User: What is the target here? These are the two sequences I have.
Target: MDDRGLDVSSVVWASEAVYLSIDPSRTTEPITVERLAERPLILPEARWGNADPTRRQLLERAQNAGVSLSPVVEVESPALALTLAARGVGDTVISLPLARSLGHLENLRWVSLDPPLPETFAFITRRDAHLSPATRVLMELATKHLGRLEVPPPR
Starting nanobody: EVQLQASGGGLVQAGGSLRLSCAASGSTSGIRSMAWYRQSPGKERELVAKSIYGITEYADSVKGRFTISNDAAKNTVDLQMNSLKPEDTAVYYCNAELYPPGQRLDDDDDVWGQGTQVTVSS

The predicted pose of the binder on its target:
Amino acid sequence: MDDRGLDVSSVVWASEAVYLSIDPSRTTEPITVERLAERPLILPEARWGNADPTRRQLLERAQNAGVSLSPVVEVESPALALTLAARGVGDTVISLPLARSLGHLENLRWVSLDPPLPETFAFITRRDAHLSPATRVLMELATKHLGRLEVPPPR
Amino acid sequence: EVQLQASGGGLVQAGGSLRLSCAASGSTSGIRSMAWYRQSPGKERELVAKSIYGITEYADSVKGRFTISNDAAKNTVDLQMNSLKPEDTAVYYCNAELYPPGQRLDDDDDVWGQGTQVTVSS
Repeated sequence: MDDRGLDVSSVVWASEAVYLSIDPSRTTEPITVERLAERPLILPEARWGNADPTRRQLLERAQNAGVSLSPVVEVESPALALTLAARGVGDTVISLPLARSLGHLENLRWVSLDPPLPETFAFITRRDAHLSPATRVLMELATKHLGRLEVPPPR
Repeated sequence: EVQLQASGGGLVQAGGSLRLSCAASGSTSGIRSMAWYRQSPGKERELVAKSIYGITEYADSVKGRFTISNDAAKNTVDLQMNSLKPEDTAVYYCNAELYPPGQRLDDDDDVWGQGTQVTVSS
């Protein structure tokens, strides 16, 4: 909970960041940060201070493992990183639900990191705000959309 | 190959409790998450509860009444359902997501158990 007059909801949804490549030989098993350091990485970077939480967590893991990740390309957004990876410019690490929401990419394949890089999502609202019915419906729809991106349709 | 066996369904009065259990067998080392879904007639299958990396997730309609728990040593996931309502009547399905070896973004490598009927009478 943040005391800046904001409320953080309970965890709405949990998933992980995943490694993506068009090269099937690179996605045969979960990938360690040591092996990731050998890949041609495309990583997203916000303009100020590496604001991408996936990149931050990944760099922390690499630091703890004593390896350095040197991306061959840095881009403004996860959407661009995914697009370049789909075009074969390199490989990337993106949140799985975000990657699924950003487009249908038939030639990209994915695996987990080893160990996995978990991520959680929650809503942040002003503590004393009364949420309108329309806002509550929007939050419910966003939650359902995220769930569908994680869970495929029933067989 | 991974197989899931769900059990524990049945008929119960409103306000009562049931405990569903799902056991995974076979090549279970690659299981990433386990979850319970339900489907009422004429409705889409919906997530009820999910356990992934020790983090639990619940549908709003069941929070405070249902509890998911897993035993990684036994590869089981249970759903404790308390304060049951007629609206909880559905077929309940156990699901496991696997570490997918090179799947496409729009594909999955999920395993589903056979459904177990839960009926809550008023």

Advisor: The target is the substrate-binding protein of a LysR family transcriptional regulator from Actinomycetes, and the sequence may be one domain of it. The binder is a nanobody of 122 residues. Structures and outcomes alike are computed by a prediction model, and nothing here has been confirmed by experiment. Numbering runs sequentially along each chain, not by an antibody scheme.

User: What does the site look like, and how does the starting nanobody sit on it?

Advisor: The site mixes greasy and charged patches. The target offers W13, A14, L20, L108, W110 and V151 for packing, acids at E16 and E150, and bases at R100, R109 and R148. In the starting model, the binder's R32 and K50 pair with the target's acids, its Y53 covers target E16, P116 and P118, and its L105 sits among target L20, A99, L108 and W110.

User: Verdict on I52R+Y53M+D108L?

Advisor: Detrimental, by prediction, so the starting nanobody stays the running best. Before the change, binder I52 packs on target A14, Y53 packs on E16, P116 and P118 and hydrogen-bonds to E16, and D108 packs on P152. The model can't place any of the three new side chains with confidence. Losing Y53's aromatic ring may contribute, but the mutations came together, so none can be blamed alone.

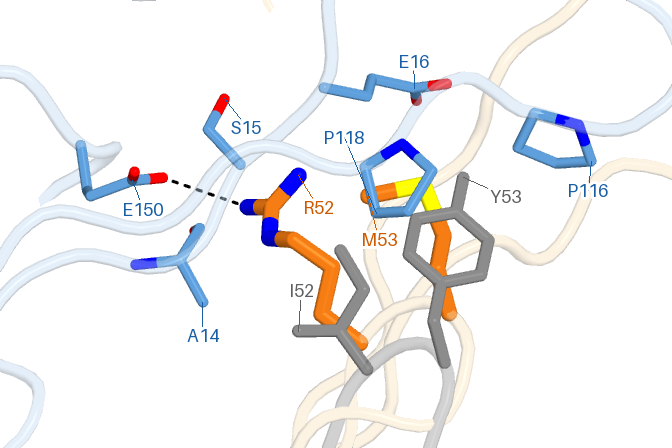
I52R and Y53M, with old side chains gray, new ones orange and target residues A14, S15, E16, P116, P118 and E150 blue. These views use one predicted model apiece and draw its polar contacts as dashes; the text goes by what most predictions agree on, which may be fewer bonds.

User: Could R32K weaken the interaction with the target?

Advisor: Yes, the model expects it to, and the running best is unchanged. Binder R32 packs on target E16 and forms salt bridges with E16 and E150. K32 keeps the positive charge but has no confident placement. Charge alone is apparently not enough; arginine's larger, flatter head group probably suits this pair of acids better.

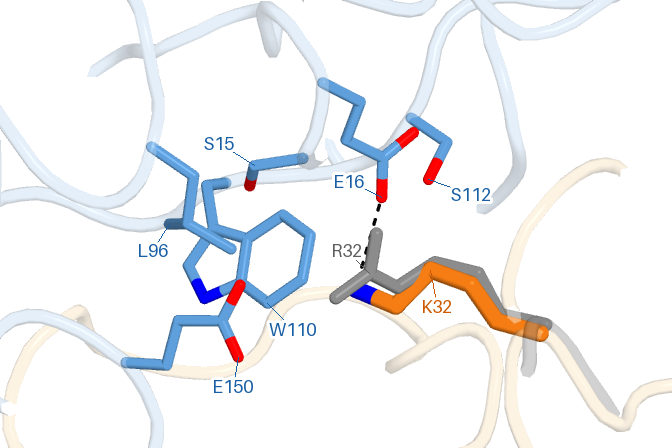
R32K near target residues S15, E16, L96, W110, S112 and E150.

User: In the computational model, does P100M tighten or loosen the complex with the target?

Advisor: Neither; the predicted complex scores about the same, so P100M is not carried forward. Binder P100 packs on target W110, while M100 makes no steady contact. Its neighbour Y99 packs on W110 instead, and binder E97 gains a salt bridge with target R100. Against that, binder R32 now sits near R100, like charge to like, and D108 loses P152. These gains and losses plausibly cancel.

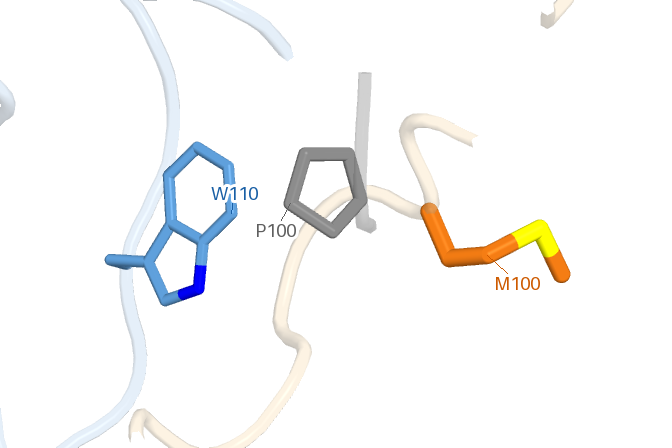
P100M beside target W110.

User: Verdict on D108N?

Advisor: Neutral, as predicted, and the running best stays put. Binder D108 packs on target P152; N108 only grazes it. The salt bridge between binder R32 and target E150 also disappears from the model, yet the outcome hardly moves. Asparagine is close to aspartate in size, which may be why the swap is tolerated.

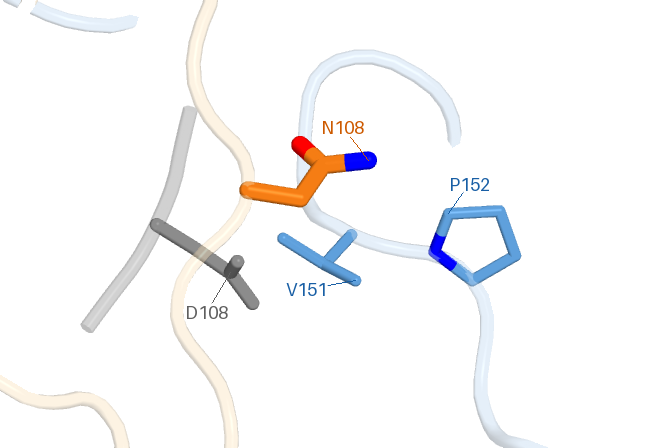
D108N near target residues V151 and P152.

User: Could Y53A weaken the interaction with the target?

Advisor: Yes, it likely weakens it, according to the model, and the mutation is dropped. Binder Y53 packs on target E16, P116 and P118 and hydrogen-bonds to E16. A53 has no confident placement. Alanine is too small to replace that aromatic surface, the likeliest reason for the loss.

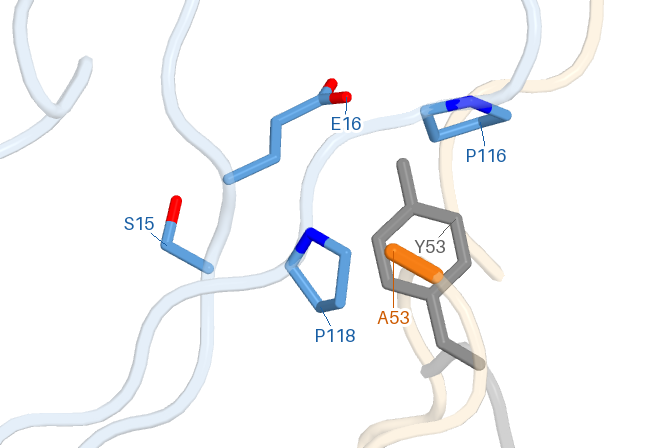
Y53A near target residues S15, E16, P116 and P118.

User: In the computational model, does P101L tighten or loosen the complex with the target?

Advisor: It loosens the modelled complex, so the running best is still the starting nanobody. Binder P101 makes only slight contact with target T27 and T28, and L101 can't be placed confidently. So little contact doesn't explain the loss. Proline is more rigid than leucine, so the shape of the loop may matter here, but that is a guess.

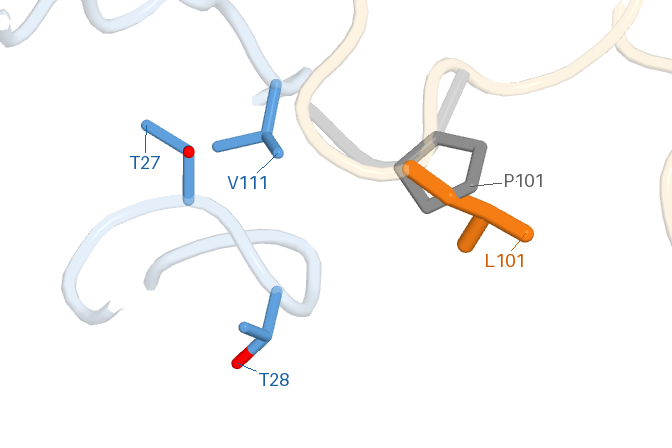
P101L near target residues T27, T28 and V111.

User: Verdict on K50R+L105D?

Advisor: Detrimental, and by a large margin in the prediction; neither mutation is kept. Binder K50 has a salt bridge with target E150. Binder L105 packs on target L20, A99, R100, L105, L108 and W110, and its backbone hydrogen-bonds to R100. Neither replacement has a confident placement. A charged aspartate is a poor match for so greasy a pocket, though this design can't separate its effect from that of K50R.

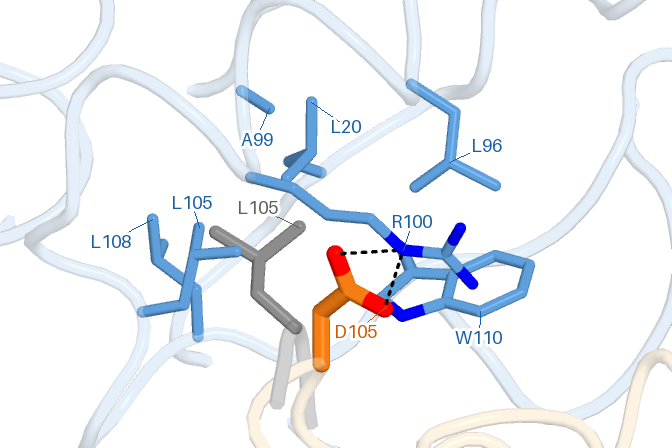
L105D among target residues L20, L96, A99, R100, L105, L108 and W110.

User: Could R104Y weaken the interaction with the target?

Advisor: Unlikely; the model expects it to strengthen it, and R104Y becomes the running best. Binder R104 packs on target R109, placing two positive charges together. Y104 removes that clash, packs on E106, N107 and R109, and hydrogen-bonds to R109, while its backbone bonds to W110. The whole pose shifts too: binder R32 gives up E150 for a hydrogen bond to S112, so the gain may not be purely local.

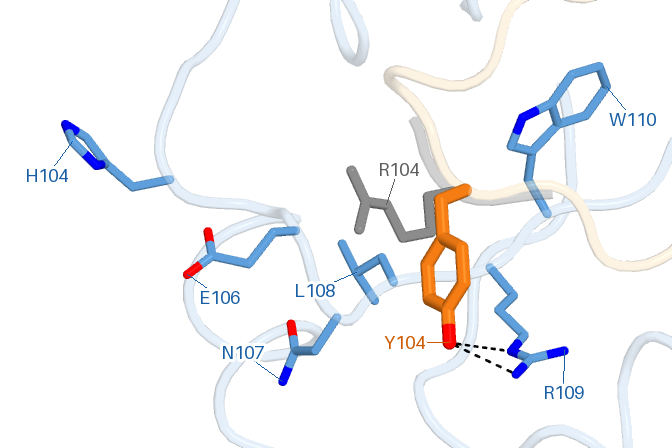
R104Y near target residues H104, E106, N107, L108, R109 and W110.

User: In the computational model, does Q103W, added to R104Y, tighten or loosen the complex with the target?

Advisor: It loosens the predicted complex badly, so Q103W is left out. Binder Q103 packs on target W110 and pairs with it backbone to backbone. W103 has no confident placement. Tryptophan is much bulkier than glutamine and may not fit this pose, but the contacts don't settle it.

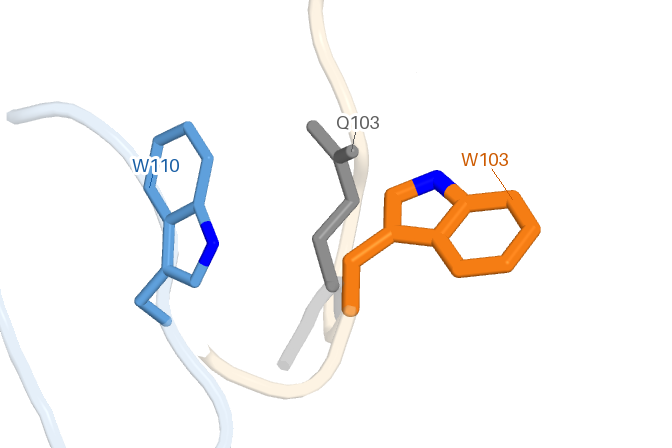
Q103W beside target W110.

User: Verdict on Y53F+E57I?

Advisor: Beneficial, by prediction, and both mutations join the running best. F53 loses tyrosine's hydrogen bond to target E16 but still packs on E16, P116 and P118, and adds S15. Binder E57 only skims target V12 and W13, whereas I57 packs on W13 and A14. A greasy side chain suits that patch better than an acid, a likely part of the gain. The pose shifts again, and the two contributions can't be separated.

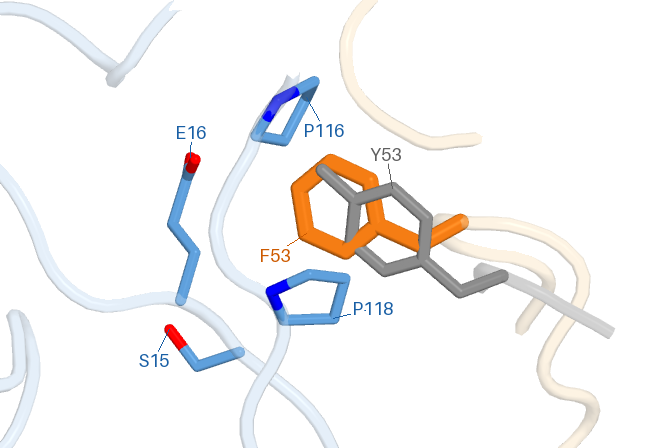
Y53F near target residues S15, E16, P116 and P118.

User: Could Q103W weaken the interaction with the target, now that F53 and I57 are in place?

Advisor: Unlikely; this time the prediction is a stronger interaction, and Q103W is carried forward. Both Q103 and W103 pair backbone to backbone with target W110, so the listed contacts don't explain the gain. The same mutation fared very differently before Y53F+E57I, which suggests that its value depends on the surrounding pose.

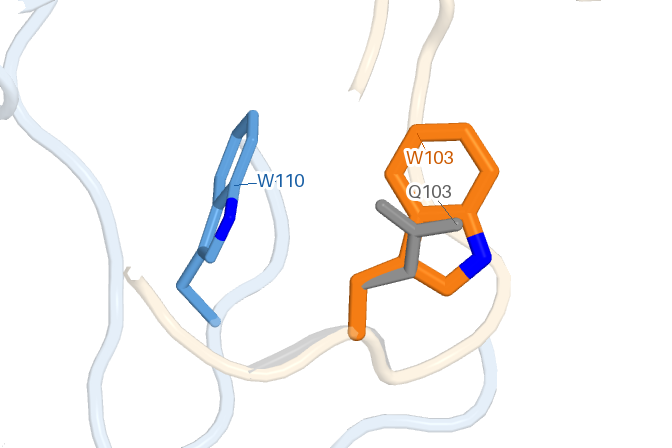
Q103W beside target W110, in the design that carries F53 and I57.

User: In the computational model, does D110T tighten or loosen the complex with the target?

Advisor: It tightens the modelled complex and becomes part of the running best. Binder D110 barely reaches target V151, while T110 packs on it. Threonine has no charge and carries a methyl group, a plausible improvement beside valine. Elsewhere, binder K50 gains a hydrogen bond to the backbone of target A14, though binder D109 loses its salt bridge with R100.

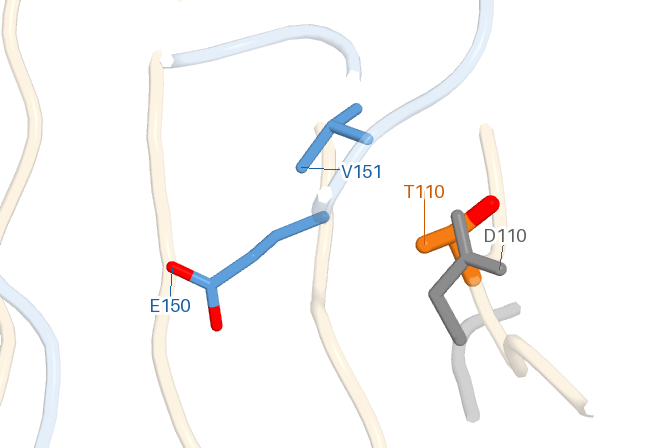
D110T near target residues E150 and V151.

User: Verdict on S33A+G102E+Y104R?

Advisor: Beneficial, the model predicts, so all three are kept, and position 104 returns to its original arginine. Binder residue 33 has no steady target contact either way. G102 only brushes target R109, while E102 hydrogen-bonds to it through its backbone. R104 gives up Y104's hydrogen bond and packing and sits near R109, like charge to like. The contacts don't show which mutation brings the gain.

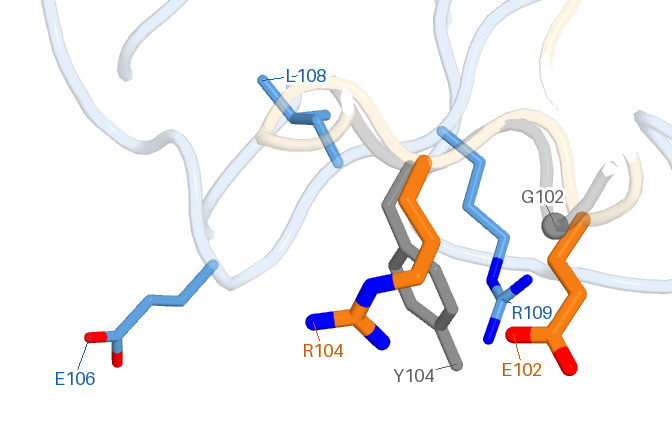
G102E and Y104R near target residues E106, L108 and R109.

User: Could L105S weaken the interaction with the target?

Advisor: Yes, the prediction is a weaker interaction, and leucine stays in the running best. Binder L105 fills the pocket lined by target L20, A99, R100, L105, L108 and W110, with backbone hydrogen bonds to R100 and L108. S105 just grazes R109 and W110, and neighbouring W103 loses its hold on W110. Serine is probably too small and polar for this pocket.

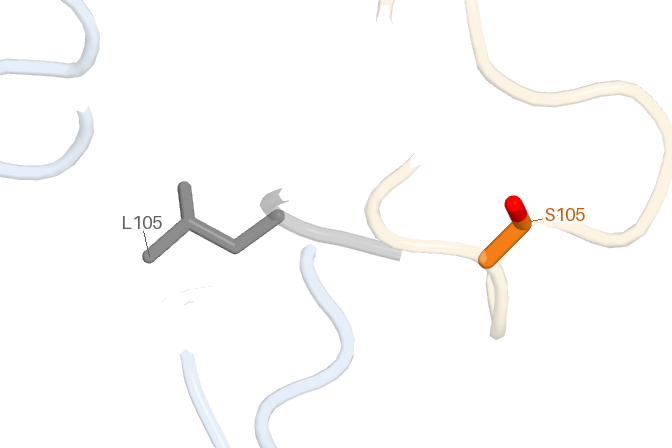
L105S, with the old binder laid onto the new pose and no target residue close enough to be drawn.

User: In the computational model, does E102D tighten or loosen the complex with the target?

Advisor: Neither; the modelled complex is about as good as before, and E102 stays. Both side chains are acidic, and both residues make the same backbone hydrogen bond to target R109, which fits the lack of change.

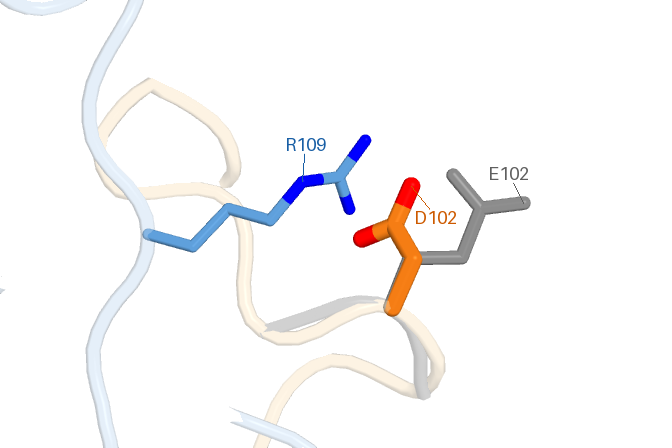
E102D near target R109.

User: Verdict on K50F?

Advisor: Detrimental, with a large predicted loss, so K50 is retained. Binder K50 packs on target W13 and hydrogen-bonds to the backbone of A14; F50 barely meets A14. Phenylalanine can't replace lysine's charge or its hydrogen bond, a likely cause. The damage spreads: binder R32 loses E150, E44 loses R148 and R45 loses P154.

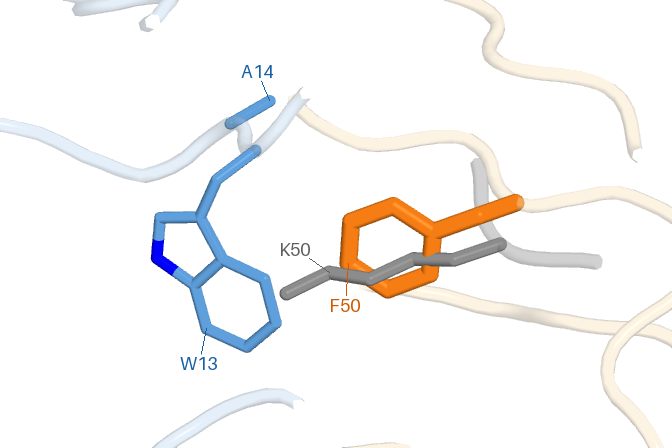
K50F near target residues W13 and A14.

User: Could N95E+T110S weaken the interaction with the target?

Advisor: Yes, it likely weakens it, in the model's view, and neither mutation is kept. E95 packs on target V151, which N95 barely touched, and binder K50 gains a salt bridge with E150. But S110 only grazes V151, where T110 packed. Serine lacks threonine's methyl group, which may matter, though the pair can't be untangled.

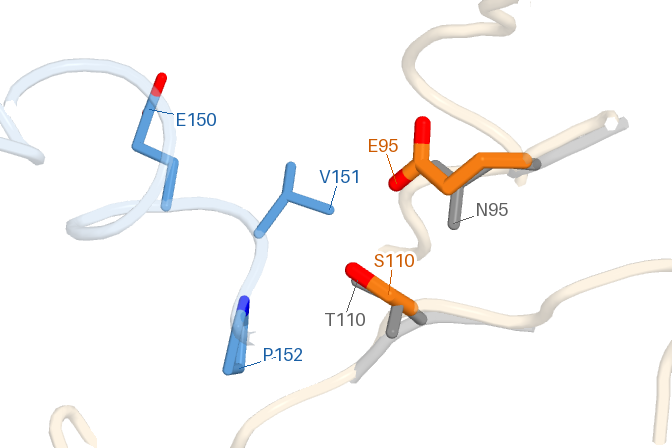
N95E and T110S near target residues E150, V151 and P152.

User: Which design is the overall best, then?

Advisor: It is the running best after S33A+G102E+Y104R, which also carries Y53F, E57I, Q103W and D110T. It is predicted to be far better than the starting nanobody, with a confidently modelled interface.
Final nanobody: EVQLQASGGGLVQAGGSLRLSCAASGSTSGIRAMAWYRQSPGKERELVAKSIFGITIYADSVKGRFTISNDAAKNTVDLQMNSLKPEDTAVYYCNAELYPPEWRLDDDDTVWGQGTQVTVSS

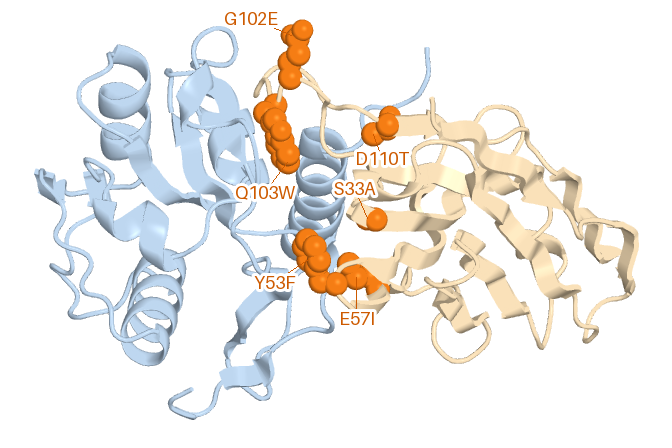
The whole final complex, with the target pale blue, the binder pale orange and the side chains that differ from the start shown as orange spheres.

User: What does this target want from a binder?

Advisor: The predictions favor a large greasy side chain at binder position 105, in the pocket formed by target L20, A99, L108 and W110. Leucine serves there; serine is worse, and aspartate sits in a design that fails badly alongside K50R. Position 53 favors an aromatic ring against target E16, P116 and P118: alanine is worse, and phenylalanine works at least together with I57, which covers W13 and A14.

Positive charge matters near the target's acids. Arginine is favored over lysine at position 32, facing E16 and E150. Lysine is favored over phenylalanine at position 50, while arginine there was never tested alone.

Threonine at 110 is favored over aspartate beside V151; serine is in doubt because it came with N95E. Tryptophan at 103 helps only once F53 and I57 are present, so it is worth retesting when the pose changes. Position 104 is unsettled: tyrosine beats arginine early on, yet arginine returns within a successful trio.

Proline is favored over leucine at 101, while P100M, D108N and E102D change little. The main things to avoid are polar or acidic side chains at 105, a shrunken side chain at 53 and the loss of lysine at 50.